Biochemist: Which surface of the target, a cupin type-2 domain-containing protein, does the binder cover?

Structural biologist: A stretch of strands and the loops beside them, with a mix of nonpolar, polar and charged side chains. All the structures and binding effects we discuss are computed, not measured.

Biochemist: The target sequence is MEYEVVDTDSVAEIEMAGIDQFPAGHKQLTAALGLDETHVNVWRYESGDSTAFHAHREQEEVFYVLEGEFEVTLGDPEDPETRRIGPGSAYAAGPEVGHGHEYLGDDEGLVLAIGAPPVDDTFRDPETL

The starting binder, a minibinder and our first working design, is QYLQLSDEEMQAAVKAFKAIHDRYMAAAKRGGSPEEKERLIQEAKALQEEYRPNSYLDDFAQSAIDEMRRN

Backbone model:
């Protein structure tokens, strides 16, 4: 794609609520913008929702909090660091770095997620996979 | 290599995974046999493999399977 502009309010949400350790839905900005090298999504969270602790073999990810408070878990699954972050804060995880986050509110959480390269390379825990 | 899906295709896939997950949870609630539960896990894994080049459906499927295994 050369360039594209989209209003996220005009992008349909994929409804995904009701599965443990997953967000309630997302908007596929990757598709709406026609991206080839980067994944971009806006994820929506309801009370009790989380993005499960995981890592990527190759992908670097960035998360920017648009709305709500989150607890972020980072690093070694046996001894992780946890941090609370809110709107205007971001975190990043490089390849092989464990990371996940949980929405702490009872209304709505929104996170902008960016990942590159665009691959399916997620793993959660070698012992459970 | 990744599989990009339209919003319509993505929503249909999500519905298919939820249907398997809901059948599993119903079986778990009524004390369904280990064999029935394992068949449902294998059905979810087979569907996951179909969509695996799409990282978000792969991740969604994995969360559903992990939840099923806890029940």
């Amino acid at each position: 794609m050369e360039y594209e502009v989209v209003d996220t309010d005009s992008v349909a949400e994929i409804e995904m609520a009701g599965i443990d350790q997953f967000p309630a839905g997302h908007k596929q900005l990757t598709a709406a913008l026609g991206l080839d090298e980067t994944h971009v999504n806006v994820w929506r969270y309801e009370s009790g929702d989380s993005t499960a602790f995981h890592a990527h073999r190759e992908q670097e990810e960035v998360f920017y909090v648009l709305e709500g408070e989150f607890e972020v878990t980072l690093g070694d699954p046996e001894d992780p660091e946890t941090r609370r972050i809110g709107p205007g804060s971001a975190y990043a995880a490089g390849p092989e770095v464990g990371h996940g986050h949980e929405y702490l509110g009872d209304d709505e959480g929104l996170v902008l997620a960016i990942g590159a390269p665009p691959v399916d390379d997620t793993f959660r825990d070698p012992e459970t996979l | 290599q990744y599989l990009q899906l339209s919003d319509e295709e993505m929503q249909a896939a999500v519905k298919a995974f939820k249907a398997i997950h809901d059948r599993y949870m119903a079986a778990a609630k009524r004390g369904g046999s280990p064999e029935e539960k394992e068949r449902l896990i294998q059905e979810a894994k087979a569907l996951q493999e179909e969509y695996r080049p799409n990282s978000y459906l792969d991740d969604f499927a994995q969360s559903a399977i992990d939840e099923m295994r806890r029940n």

With valine in place of Met10, in the binder's first helix, does it bind more or less avidly?

Structural biologist: Less avidly, the prediction says. Methionine lies against target Ile14 and His26, while the shorter valine reaches only Ile14. Binder Gln11 also loses its hydrogen bond to the target's Glu15 backbone. Reach seems to matter here.

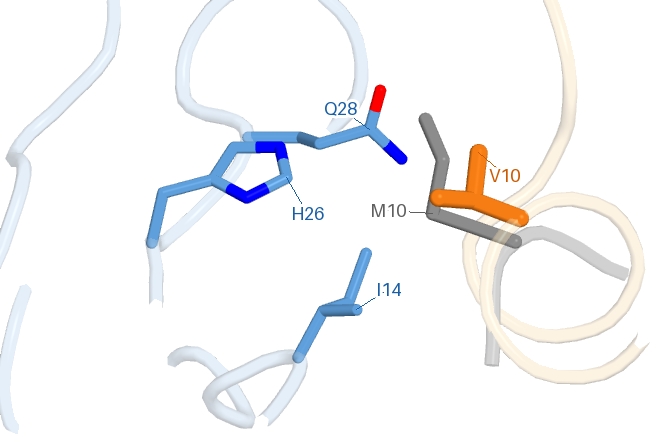
Valine in place of Met10 near target Ile14, His26 and Gln28, with the old side chain gray, the new one orange and target residues blue. Each close-up shows one of several predicted models, with close polar atoms joined by dashes; the description keeps to bonds found in a majority of the models.

Biochemist: How does a candidate with isoleucine in place of Phe60, tyrosine in place of Gln62 and arginine in place of Ser63, all in the third helix, compare?

Structural biologist: It is predicted to bind far worse. Phenylalanine spans the target's nonpolar Met16, Ile19 and Phe22; isoleucine misses Met16. Tyrosine only grazes target Arg124, where glutamine rested. Arginine finds new backbone hydrogen bonds but loses serine's bond to Arg124. Any of these could contribute.

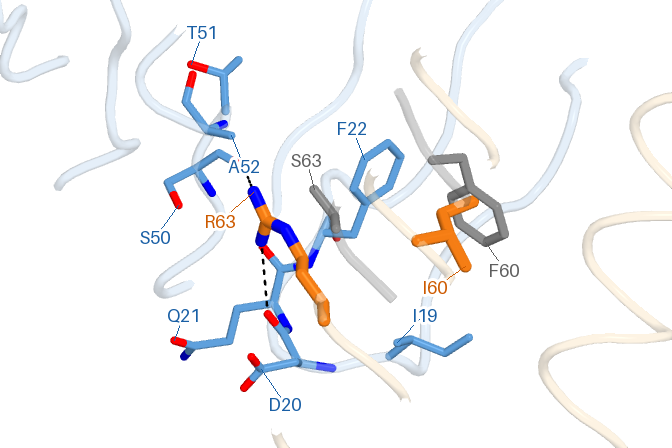
Arginine in place of Ser63 and isoleucine in place of Phe60, with target Ile19, Asp20, Gln21 and Phe22.

Biochemist: Is binding increased, decreased or unchanged by proline in place of Val14?

Structural biologist: Sharply decreased, in the model. Both residues touch target Met16, but binder Leu5 and Asp7 lose their hydrogen bonds to target Gln28. Proline lacks the backbone NH a helix needs, so it may distort the first helix.

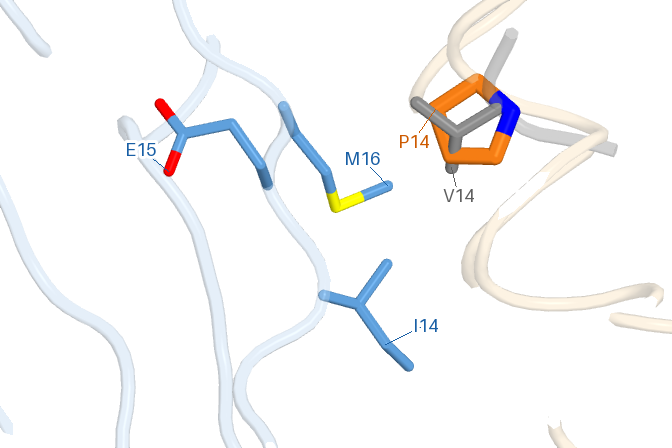
Proline in place of Val14, beside target Ile14, Glu15 and Met16.

Biochemist: Which way does methionine in place of Gln4, a loop residue, shift affinity?

Structural biologist: Downward, by prediction. Methionine settles against target Thr30 and Ala31, which glutamine only brushes, but binder Tyr56 stops packing against target His39. The local gain may be outweighed elsewhere, though the contacts don't settle it.

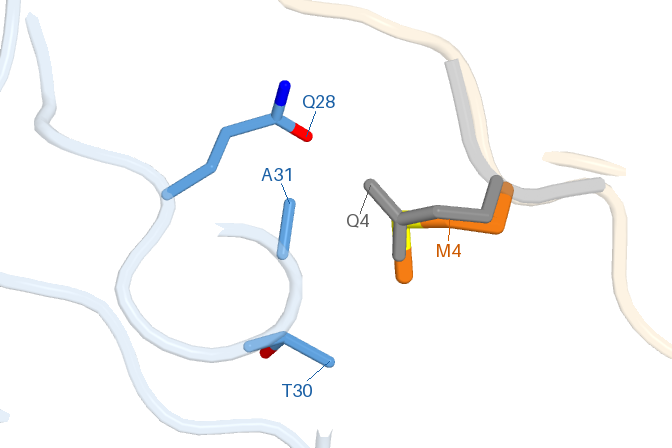
Methionine in place of Gln4, near target Gln28, Thr30 and Ala31.

Biochemist: How do valine in place of Tyr2, arginine in place of Gln11 and tyrosine in place of Asn54 change affinity?

Structural biologist: They probably lower it greatly, the model says. On the binder's strand, valine keeps tyrosine's contacts with target His39 and Pro118 and adds Val119 and Asp120. Arginine hydrogen-bonds to the target backbone at Glu13 instead of Glu15, and position 54 remains peripheral. Binder Tyr56 loses His39 altogether, a plausible cost that I can't assign to one substitution.

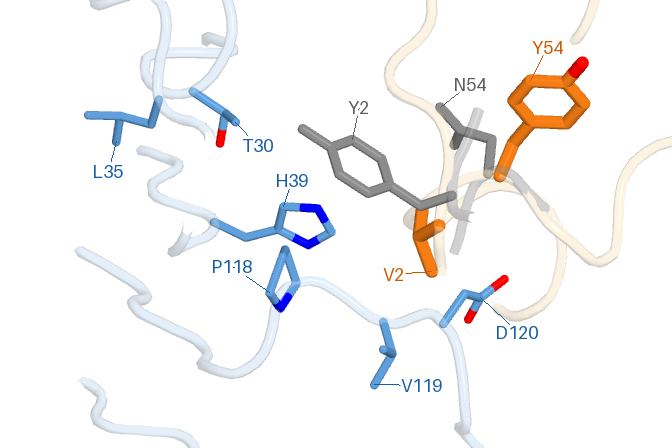
Valine in place of Tyr2 and tyrosine in place of Asn54, with target His39, Pro118, Val119 and Asp120.

Biochemist: Would leucine in place of Tyr2, by itself, improve the working design?

Structural biologist: No, it is a large predicted setback. Tyrosine lies against target His39 and Pro118, whereas leucine makes no lasting contact. A flat aromatic ring may suit those ringed partners better than a branched side chain.

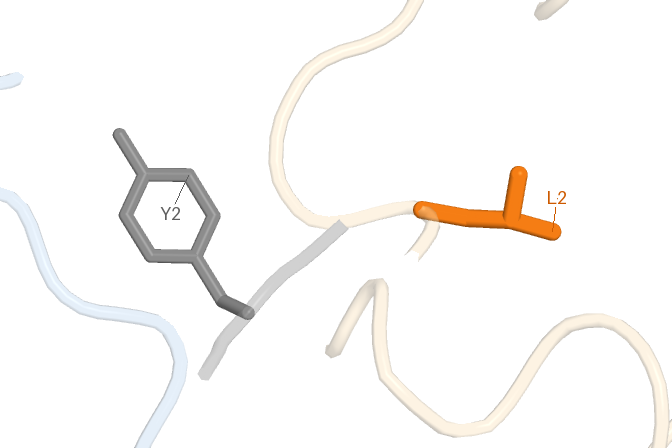
Leucine in place of Tyr2, with the old binder laid onto the new pose and no target residue close enough to draw.

Biochemist: With serine in place of His21, isoleucine in place of Gln62 and histidine in place of Arg69, is binding more or less avid?

Structural biologist: Less avid, computationally. In the first helix, the small serine nearly loses histidine's contact with target Ile19. Isoleucine still rests on target Arg124, and neither residue at 69 engages the target. Lost cover over Ile19 is a suspect, but it isn't isolated.

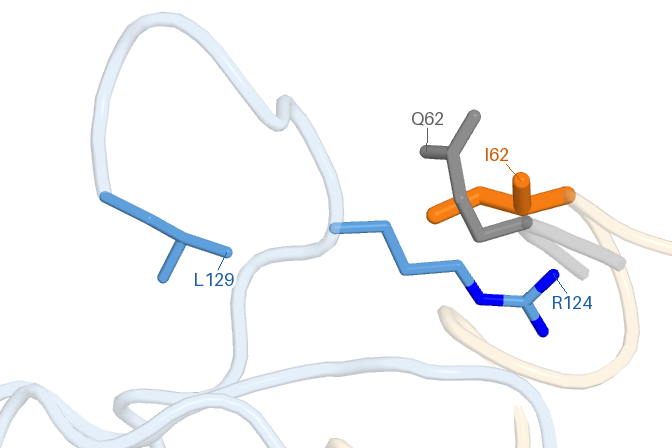
Isoleucine in place of Gln62, near target Arg124 and Leu129.

Biochemist: How does glutamate in place of Tyr56, in the third helix, compare with the working design?

Structural biologist: It is predicted to bind better, and becomes the working design. Glutamate keeps tyrosine's hydrogen bonds to target His39 and Asn41 and its contact with Trp43, while packing against His26 instead of His39. A carboxylate is a strong hydrogen-bond acceptor, which may suit this histidine-lined site.

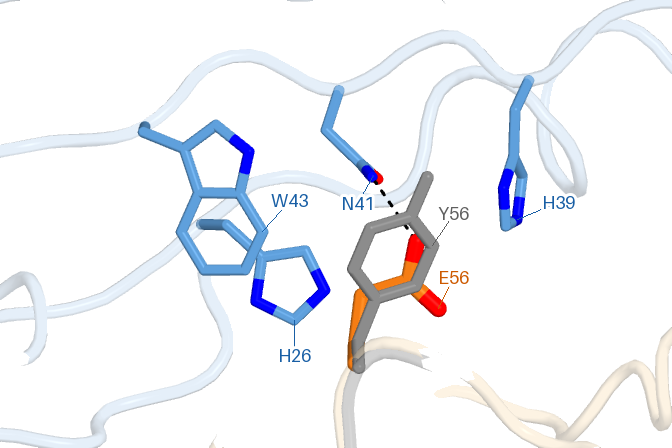
Glutamate in place of Tyr56, among target His26, His39, Asn41 and Trp43.

Biochemist: How would you classify the effect of threonine in place of its neighbor Ser55?

Structural biologist: Binding is essentially unchanged in the prediction. Both small hydroxyl residues sit against target Asp120, and the extra methyl finds no new partner. Serine stays.

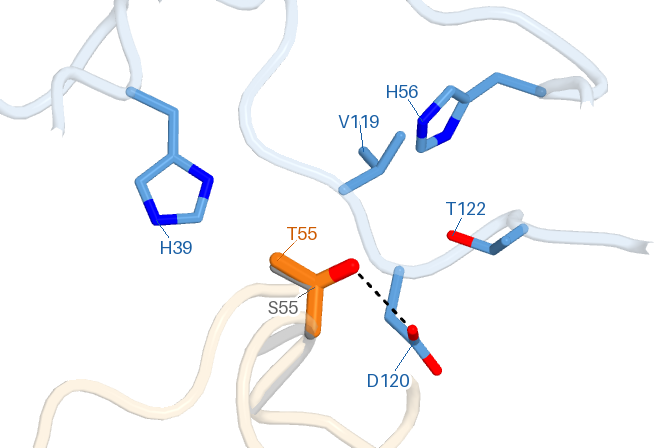
Threonine in place of Ser55, near target His39, Val119, Asp120 and Thr122.

Biochemist: Where does affinity go with phenylalanine in place of Tyr2, methionine in place of Val14 and tyrosine in place of Glu56?

Structural biologist: Steeply downward, by prediction, and the binder can't be placed reliably, so the new contacts are unknown. The candidate removes the hydroxyl of Tyr2, which now hydrogen-bonds to target His39, enlarges the residue facing target Met16, and undoes the favorable glutamate. Their shares can't be separated.

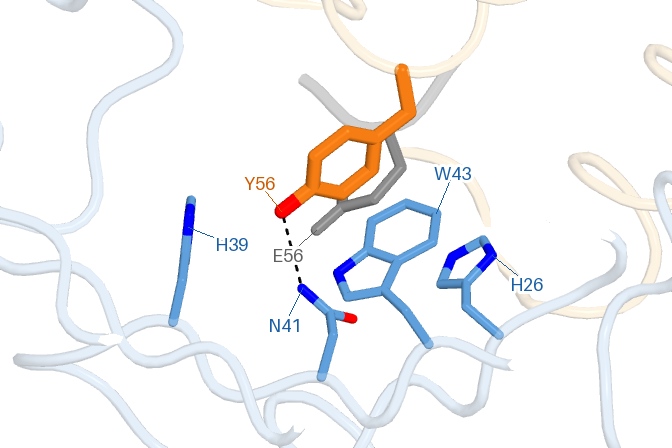
Tyrosine in place of Glu56, with target His26, His39, Asn41 and Trp43.

Biochemist: What does asparagine in place of Asp58, in the third helix, do to affinity?

Structural biologist: It probably leaves it unchanged, according to the model. Asparagine removes a negative charge beside target Asp120 but also most of the contact, and binder Ser55 loses its own contact there. The effects may cancel, and aspartate stays.

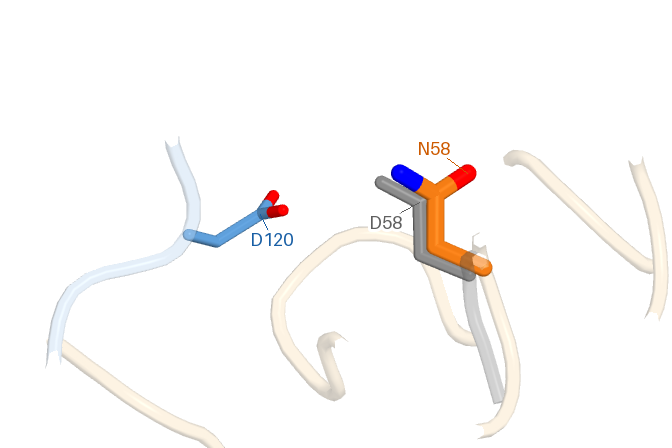
Asparagine in place of Asp58, beside target Asp120.

Biochemist: Would tryptophan in place of Leu5, lysine in place of Arg52 and asparagine in place of Pro53, all in loops, be an improvement?

Structural biologist: No, the predicted change is lateral, so none is kept. Position 5 bonds to target Gln28 through its backbone, which tryptophan can do as well as leucine. Lysine, like arginine, only skims target Asp120. Asparagine adds a backbone hydrogen bond to Asp120, without evident net benefit.

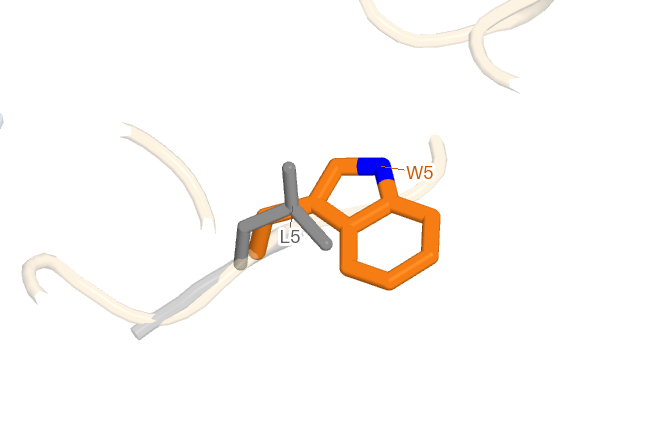
Tryptophan in place of Leu5, with no target residue close enough to draw.

Biochemist: Take tyrosine in place of His21, phenylalanine in place of Arg52 and asparagine in place of Asp59. More or less avid?

Structural biologist: Much less avid, in the model, and the binder shifts on the target. Tyrosine still meets target Ile19, and position 52 stays marginal. Asparagine trades aspartate's hydrogen bond with target Thr122 for bonds to Ala52, His54 and Arg124, while binder Lys18 leaves target Met16 and Ala17. Asp59 may help position the third helix, but it doesn't change alone.

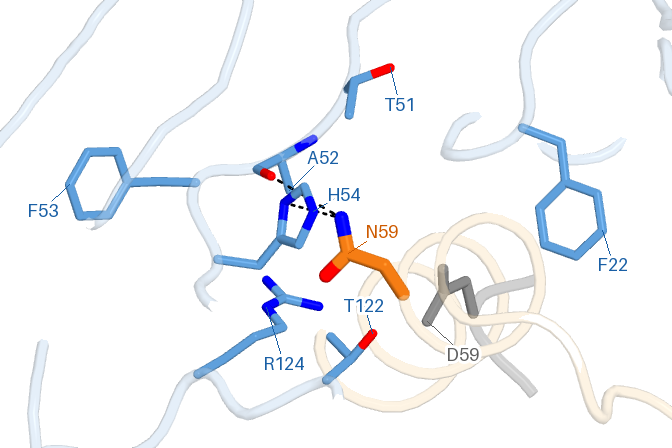
Asparagine in place of Asp59, with target Ala52, His54, Thr122 and Arg124.

Biochemist: How does alanine in place of Ser63 compare?

Structural biologist: It is predicted to bind comparably, and serine stays. Alanine gives up the hydrogen bonds to target Arg124 and the Gln21 backbone, yet still touches Phe22. Those bonds may be worth little more than the ones serine could make with water.

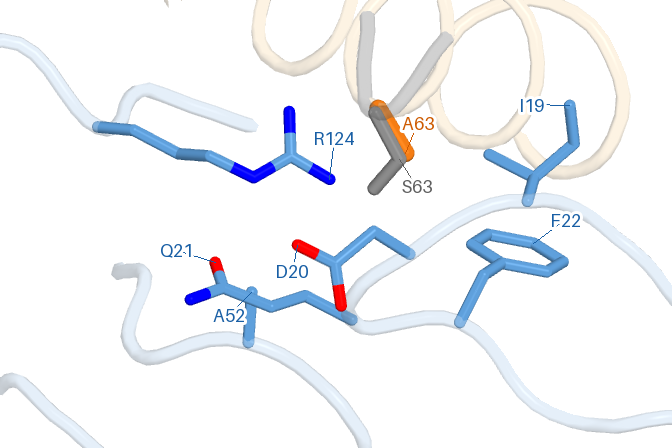
Alanine in place of Ser63, near target Gln21, Phe22 and Arg124.

Biochemist: And lysine in place of Pro53: increased, decreased or unchanged?

Structural biologist: Unchanged, as computed. Like proline, lysine hardly reaches target Asp120, and no salt bridge forms despite the opposite charges. Proline stays.

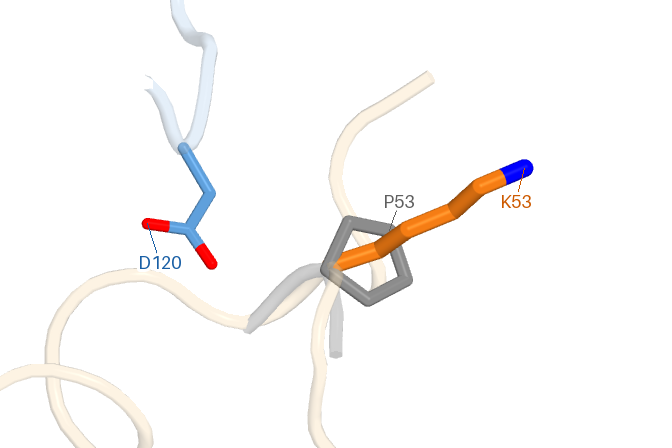
Lysine in place of Pro53, near target Asp120.

Biochemist: Which way does affinity move with glycine in place of Glu35, glutamine in place of Ala44 and threonine in place of Ser55?

Structural biologist: Upward, the prediction says, so all three enter the working design. Positions 35 and 44, in the second helix, have no stable target contact before or after. Threonine sits against target Asp120 as serine does, and was neutral alone. Binder Pro53 now packs against Asp120, and Glu56 against target His39. The effect may be indirect; the contacts don't reveal its source.

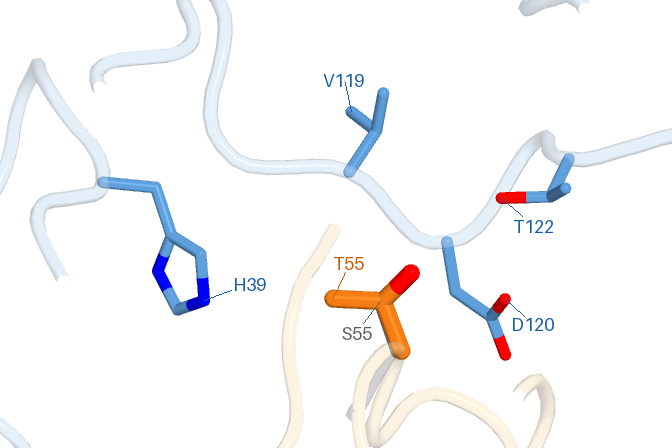
Threonine in place of Ser55, with target His39, Val119, Asp120 and Thr122.

Biochemist: Which design is best overall?

Structural biologist: That last candidate, carrying Gly35, Gln44, Thr55 and Glu56. It is predicted to bind far better than the start, with a confidently modelled interface.

Its sequence is QYLQLSDEEMQAAVKAFKAIHDRYMAAAKRGGSPGEKERLIQEQKALQEEYRPNTELDDFAQSAIDEMRRN

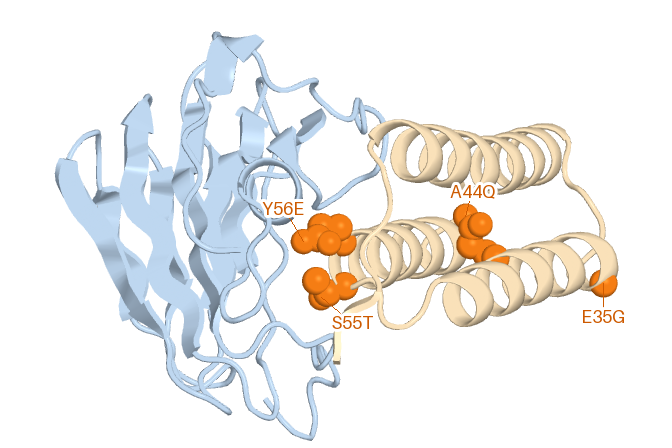
The final complex, with the target pale blue, the binder pale orange and side chains that differ from the start as orange spheres.

Biochemist: So what does this target want from a binder?

Structural biologist: The predictions favor glutamate at binder position 56, hydrogen-bonding to target His39 and Asn41, and tyrosine at 2, against His39. They favor a long nonpolar side chain at 10, over target Ile14, and an intact helix at 14. Binder Phe60 and His21 cover the target's nonpolar loop around Ile19, and Asp59 bonds to target Thr122. These look worth keeping, though they change only alongside other substitutions. Binder Asp66 and Arg70 form salt bridges with target Arg124 and Asp20, but their value is untested.

Binder positions 53, 55 and 58 tolerate the substitutions tried, and 63 accepts alanine. The predictions argue against leucine at 2, methionine at 4, valine at 10 and proline at 14, and against assuming that an added contact means tighter binding.